User: The target is an acetyltransferase (GNAT) family protein from Thermoactinomycetaceae.

Target sequence: MIQKLDIHNPEIAQKLLDIQIPAYQVEATIIGSTEIPHLQDTVEKIQSSNEMFFGYWEEKSLAGAISFLIESNVVDIHRLVVSPAYFRQGIGAKLLSFLLAKPIRTTKYIVHTGAKNIPAKRLYEKFGFKEIGQMEVAPNLSLSRLEKEVD

Starting minibinder: GASVEAILRRMLAYVRRAQDQGPAARKFVRDAALLGLERLRDRIERLPRRERRRARRIVREIRRVIAQ

Structure prediction before any mutation:
């Protein structure tokens, strides 16, 4: 079941952090870089975020989350994380599909992910995102920018 | 090995490029820059006076850009 996360509740923010760190550690291995700032995230930083968060729940366990901001009618995906304990169950695809189905007034969706994170890029491409460029953001770390236009 | 000044100038380029890429990219690069500045703090303080002043000027510019 996908529900909005009340990240101002410190228990909810802690549950998100508990899946976020292991998920980004897997990404760090895939891309060969530990320069991912989310590895240094805290409950306080999550709570001060202006992002909207939705979580995929397996009973009382948070298995995954997606977050985004809306700016100038563009939905900017900030996070799409799945707990490694729940890998290979399509949870990332379900969270992304949920966001794309929301009745948000938008002209496009954007997302940035590690340029070497092929599994993530394939997921976004499966949902109609197209890679439009890359930029270096740290030594030996580039981000791919992917976009999905809305009619 | 890249000098402290060279690392800082590259970091400034990253934060400037991120400014028009949307809030997620800006936040990612801002957070990466802040972490990098923290890691460089002792190296900057150990620089000779002239080099240290130049490095600090670049640091101020980085902070100004990410505050936008």
């Amino acid at each position: 079941m996908i529900q909005k996360l009340d990240i101002h509740n410190p228990e909810i923010a802690q549950k998100l952090l508990d899946i976020q760190i292991p998920a980004y550690q897997v990404e760090a291995t895939i891309i060969g870089s530990t320069e991912i700032p989310h590895l240094q995230d805290t409950v306080e930083k999550i709570q001060s975020s202006n992002e909207m968060f939705f979580g995929y729940w397996e009973e009382k366990s948070l298995a995954g989350a997606i977050s985004f901001l809306i700016e100038s009618n563009v939905v900017d995906i900030h996070r799409l994380v799945v707990s490694p304990a729940y890998f290979r169950q399509g949870i990332g695809a379900k969270l992304l599909s949920f966001l794309l189905a929301k009745p948000i007034r938008t002209t496009k969706y954007i997302v940035h992910t590690g340029a070497k994170n092929i599994p993530a890029k394939r997921l976004y491409e499966k949902f109609g995102f197209k890679e439009i460029g890359q930029m270096e953001v740290a030594p030996n770390l580039s981000l791919s920018r992917l976009e999905k236009e809305v009619d | 090995g890249a000098s402290v000044e060279a690392i800082l100038r590259r970091m400034l380029a990253y934060v400037r490029r991120a400014q028009d890429q949307g809030p997620a990219a800006r936040k990612f690069v801002r957070d990466a820059a802040l972490l990098g500045l923290e890691r460089l703090r002792d190296r900057i303080e150990r620089l000779p006076r002239r080099e240290r002043r130049r490095a600090r000027r670049i640091v101020r510019e980085i902070r100004r850009v990410i505050a936008q």

Advisor: Every structure and change in binding described here is predicted, not measured.

User: Is binding better after the binder edits A24V, F28R and L35I, or not?

Advisor: Not. It's predicted to be far worse, with no reliable placement on the target. The original F28 lies against the target's I36, P37, V137, L141 and L143. Arginine probably suits that greasy patch poorly, though the other edits may share the blame.

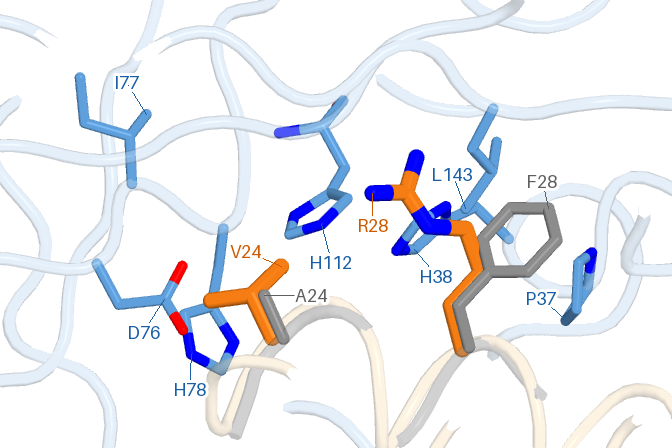
F28R and A24V laid onto the earlier pose, with old side chains gray, new ones orange and target residues, including P37, D76, H78 and L143, blue. Only one of the repeated predictions is pictured each time, with dashes for its possible hydrogen bonds; some don't hold up in repeat predictions, and the text doesn't count them.

User: Would you keep the Y14S, R17L, A25V variant or drop it?

Advisor: Drop it; predicted binding suffers. Y14 covers the target's E136, V137 and A138, whereas serine keeps only V137 packing and a hydrogen bond to the E136 backbone. L17 only grazes target M135, where arginine rested, and V25 still meets target H112. Thinner coverage of that strand may explain the loss.

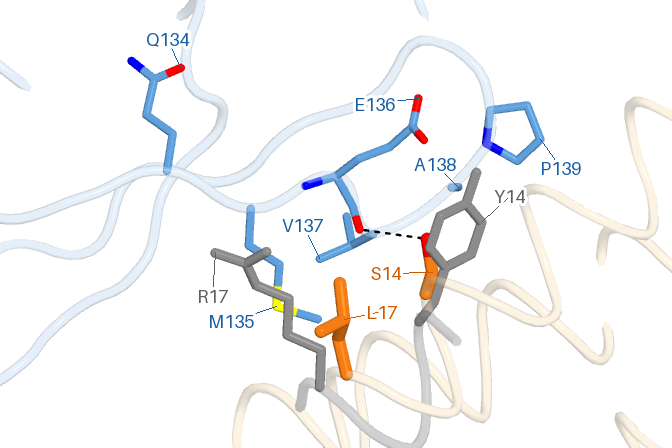
Y14S and R17L beside target M135, E136, V137 and A138.

User: Do Y14W, F28E and A32I undermine what the starting design does well?

Advisor: Yes, predicted binding falls sharply, and no dependable complex emerges. A32 only brushes the target to begin with, so the likelier culprit is glutamate replacing the F28 ring among nonpolar target side chains.

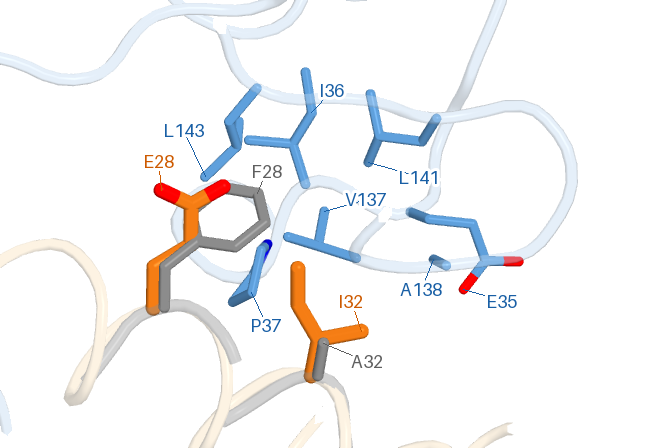
F28E and A32I on the earlier pose, near target E35, P37, V137 and L141.

User: Quick sanity check on A24L, V29F and R39N: gain, loss or wash?

Advisor: A large predicted loss, with no trustworthy pose. The binder's A24 backbone hydrogen-bonds to target D76 and its V29 touches target V137, so larger residues may crowd both spots. Asparagine also cannot replace R39's salt bridge to target E35.

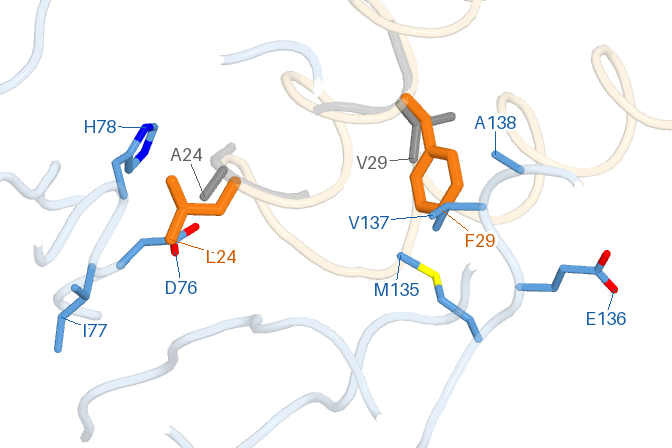
A24L and V29F on the earlier pose, near target D76, H78 and V137.

User: Should Y14F with A24E and L35K be avoided?

Advisor: Yes, predicted binding drops steeply, and the new contacts are uncertain. Phenylalanine lacks the hydroxyl for Y14's hydrogen bond to target E136, and E24 would bring a negative charge near target D76.

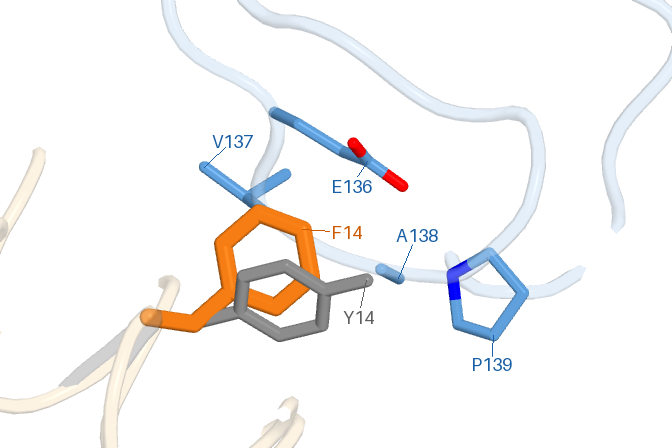
Y14F on the earlier pose, beside target E136, V137 and A138.

User: Is binding better after A25M, F28A and R39L?

Advisor: No, it's computed to be much worse, without a settled pose. Alanine removes the F28 ring from the hydrophobic patch, and leucine removes the charge that pairs with target E35. Either could be costly.

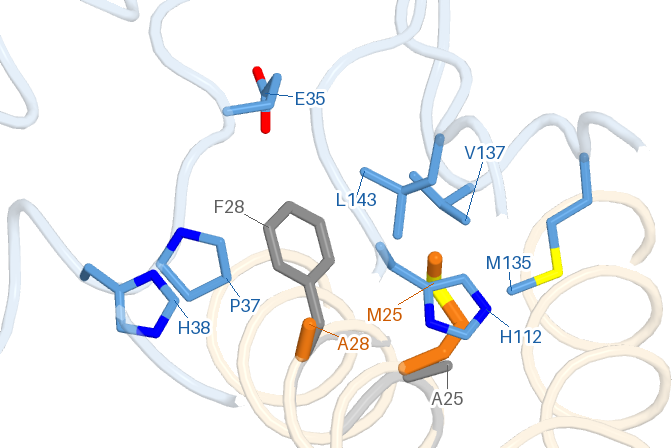
F28A and A25M on the earlier pose, near target P37, H112, V137 and L143.

User: Keep or drop A24G, G36F and E45R?

Advisor: Keep them; predicted binding improves, making this the best design so far. G24's backbone hydrogen-bonds to target H78 as well as D76, perhaps because losing the methyl lets it approach the strand. F36 adds packing against target E35 and P139, where glycine had no lasting contact. Position 45 makes no steady contact either way.

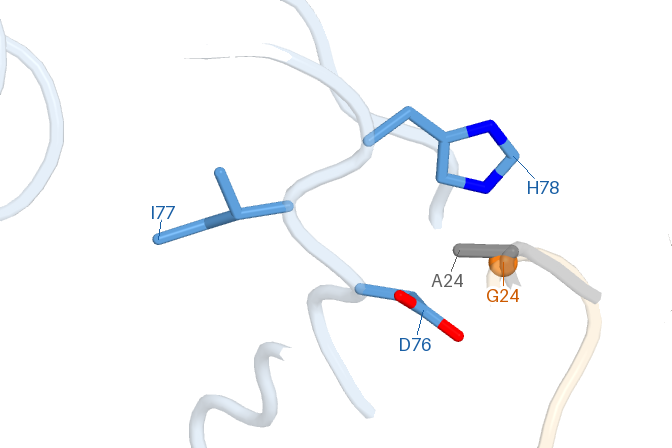
A24G beside target D76, I77 and H78.

User: Do R26E, D31Y and A32E undermine the best design so far?

Advisor: Yes, modelled binding weakens and the pose shifts. E26 loses arginine's salt bridge to target E71, and E32 only skims target P37. Y31 reaches beyond P37 to target V137, L141 and L143, but that extra packing apparently doesn't compensate.

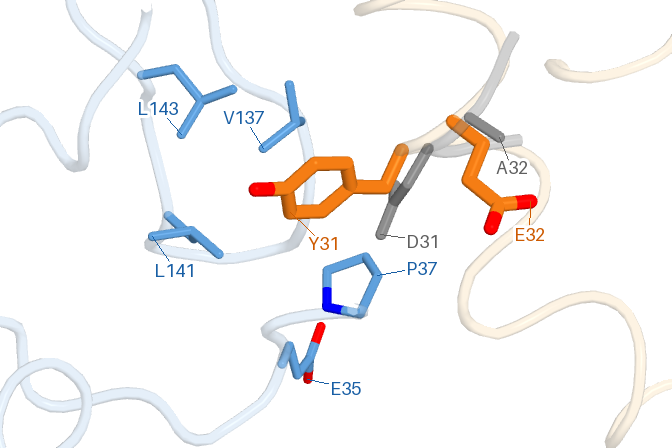
D31Y and A32E near target P37, V137, L141 and L143, with the old binder laid onto the new pose.

User: P23S, A32L and A33V: gain, loss or wash?

Advisor: A predicted gain, so all three carry forward. P23 rests against target L69, E71 and D76, while serine instead hydrogen-bonds to D76 and H78, which plausibly suits these polar residues. L32 gains packing on target E35 and V137, and V33 has no lasting contact. The binder's F36 moves from target P139 to A138.

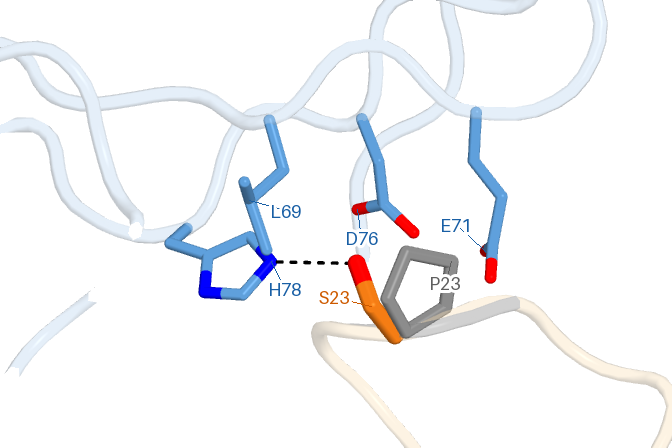
P23S beside target L69, E71, D76 and H78.

User: Should A25I with L32S and L35R be avoided?

Advisor: No, it boosts predicted binding and becomes the best design so far. Where A25 meets only target H112, isoleucine also reaches M135, V137 and L143, apparently filling nonpolar space. R35 keeps the contact with target Q40 and adds a salt bridge to target E35. S32 gives up leucine's packing, while the binder's M11 and F36 settle against target P139. No single edit can take the credit.

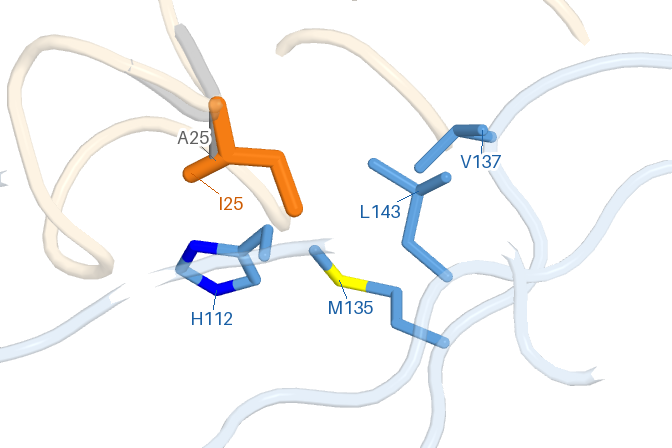
A25I among target H112, M135, V137 and L143.

User: Is binding better after A18G, S23T and R39K, or not?

Advisor: Not. The prediction is far worse, with no credible bound arrangement. Threonine's extra methyl might disturb S23's hydrogen bonds to target D76 and H78, and glycine might loosen the binder's first helix, but the contacts can't settle it.

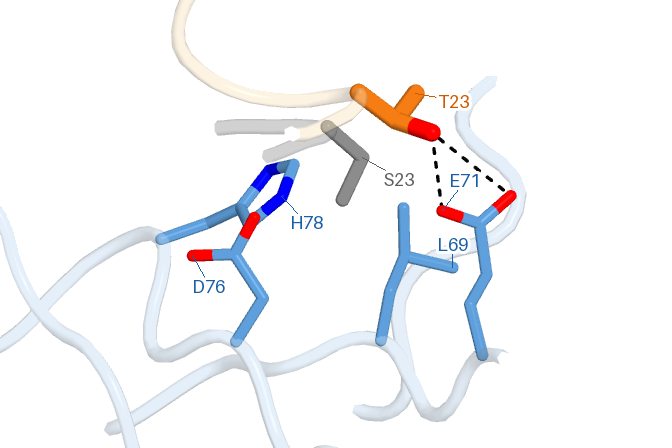
S23T near target E71, D76 and H78.

User: Would you keep S23L, I25V and F28W?

Advisor: Drop them; predicted binding suffers badly and the pose is unresolved. Leucine lacks S23's hydrogen-bonding hydroxyl, valine shortens I25's reach, and tryptophan may be too large for the site F28 occupies.

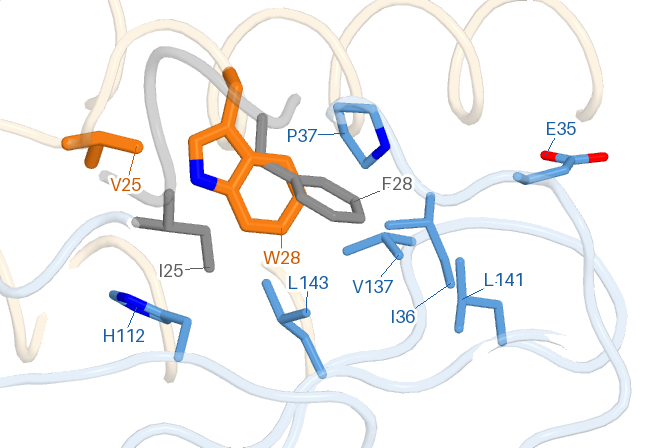
F28W and I25V near target P37, H112, V137 and L143.

User: Do S23Y, F28Y and F36Y undermine the best design so far?

Advisor: Yes, severely in the prediction, which offers no reliable complex. Tyrosine may be too bulky where S23 meets target D76 and H78. The other edits add hydroxyls to packing rings, which could be costly in F28's nonpolar surroundings.

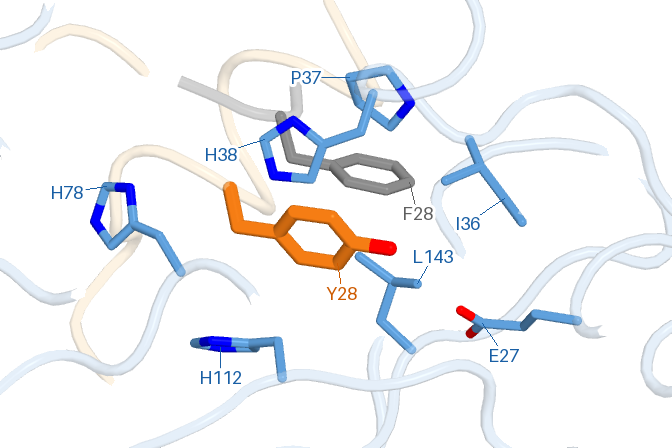
F28Y near target I36, P37, H38 and L143.

User: Quick check on V29K, R35K and R39Q: gain, loss or wash?

Advisor: A heavy predicted loss, with the binder's placement uncertain. Both arginines pair with target E35; lysine keeps the charge, but glutamine doesn't. K29 would also put a charge where valine touches target V137.

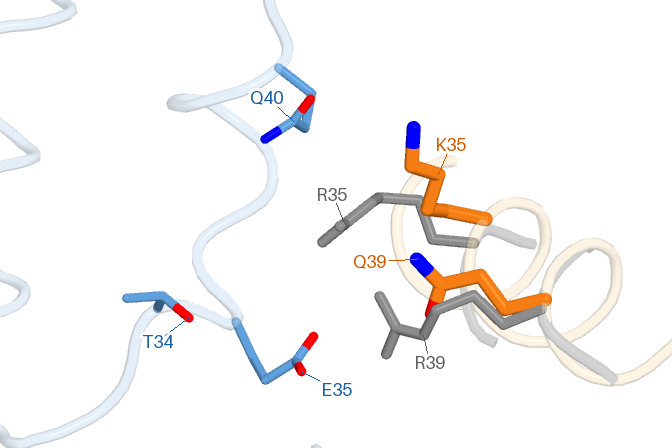
R35K and R39Q on the earlier pose, near target T34, E35 and Q40.

User: Should Y14L with G24V and F36I be avoided?

Advisor: Yes, computed binding drops a long way. V24 leans on target H78 and H112 but loses glycine's backbone hydrogen bonds, and neighbouring S23 loses its bonds to target D76. The side chain seems to prop the binder off the strand. L14 keeps only target E136, and I36 only target P139.

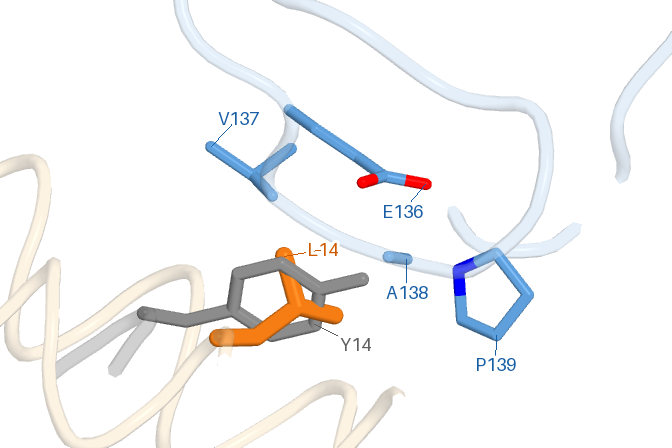
Y14L beside target E136, V137, A138 and P139.

User: Is binding better after S23Q, G24Y and R39H?

Advisor: No, it's predicted to be far worse. Y24 rests on target H78 and H112, but the hydrogen bonds from positions 23 and 24 vanish, again suggesting crowding. H39 loses the salt bridge to target E35, and the binder's R26 loses its own to target E71.

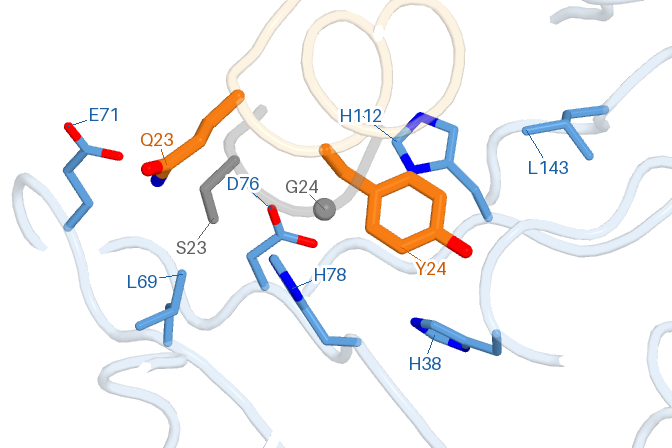
G24Y and S23Q near target E71, D76, H78 and H112.

User: Keep or drop Y14W, S23P and I25A?

Advisor: Drop them; expected binding is much weaker. W14 preserves tyrosine's contacts, so suspicion falls on the two reversions. P23 forfeits the hydrogen bonds to target D76 and H78, and A25 no longer reaches target M135, V137 or L143.

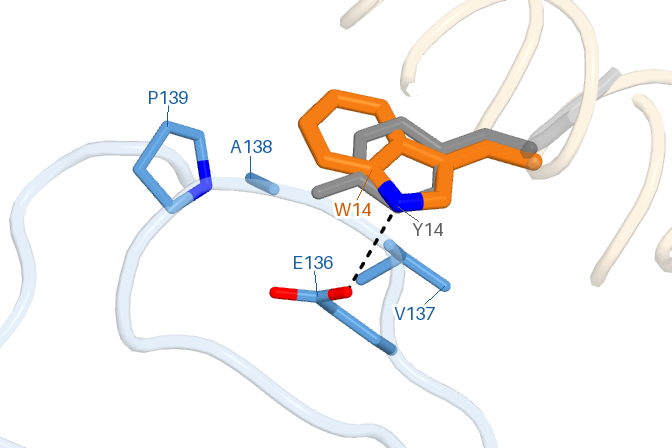
Y14W against target E136, V137, A138 and P139.

User: Do R17Y, I25M and D31I undermine the best design so far?

Advisor: Yes, predicted binding falls greatly. Y17 stays on target M135 but loses arginine's hydrogen bond to the target's E136 backbone. M25 loses isoleucine's contact with M135, while I31 still meets target P37. These modest changes don't fully explain so large a drop.

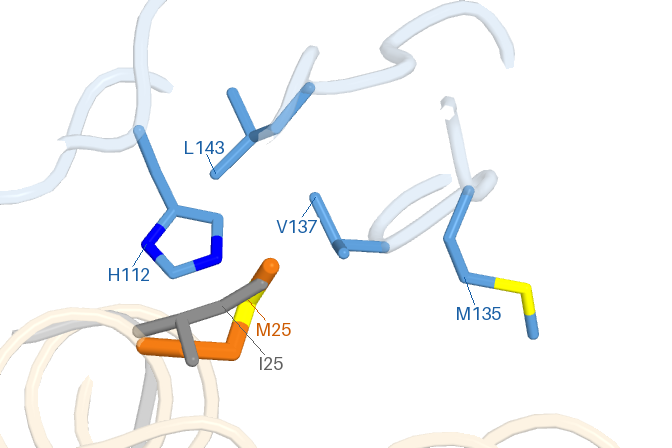
I25M among target H112, M135, V137 and L143.

User: Y14H, R17L and F36L: gain, loss or wash?

Advisor: A large predicted loss. H14 and L17 lose their hydrogen bonds to target E136, although histidine finds the target's V137 backbone. L36 hardly reaches target E35 and P139, and the binder's H14 and M11 both come off P139. The smaller side chains probably cover this edge too thinly.

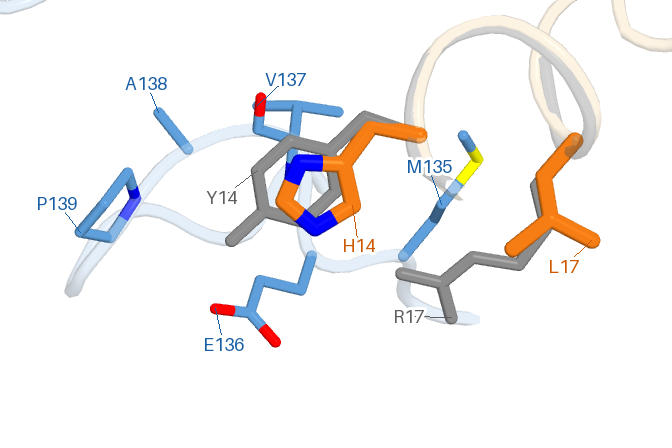
Y14H and R17L beside target M135, E136, V137 and P139.

User: Which design is best overall?

Advisor: The one produced by A25I, L32S and L35R, which is predicted to bind far better than the start and has a confidently modelled interface. Relative to the start, it carries P23S, A24G, A25I, A32S, A33V, L35R, G36F and E45R.

Final sequence: GASVEAILRRMLAYVRRAQDQGSGIRKFVRDSVLRFLERLRDRIRRLPRRERRRARRIVREIRRVIAQ

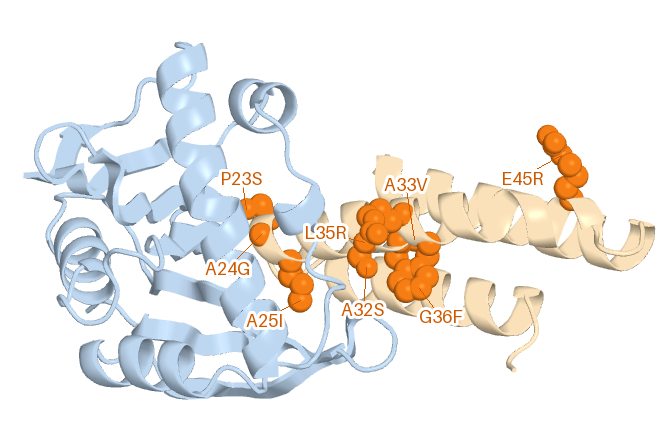
The whole final complex, with the target pale blue, the binder pale orange and side chains that differ from the start as orange spheres.

User: What does this target want from a binder?

Advisor: The edits come in groups, so each position's role is an inference. The predictions favor small residues at the start of the binder's second helix, with S23 and G24 hydrogen-bonding to target D76 and H78. Beside them, they favor hydrophobic I25, F28 and V29 on the patch around target V137.

At the edges, they favor aromatic Y14 and F36 and the long R17 along target M135 to P139. They also favor arginines facing acids: R26 for target E71, and R35 and R39 for target E35. Binder positions 32, 33 and 45 contribute little direct contact.

The predictions argue against bulk at 23 or 24, smaller side chains at 14, 25 or 36, and giving up the salt bridges. Every variant that replaces F28, even with another aromatic, is predicted to bind far worse.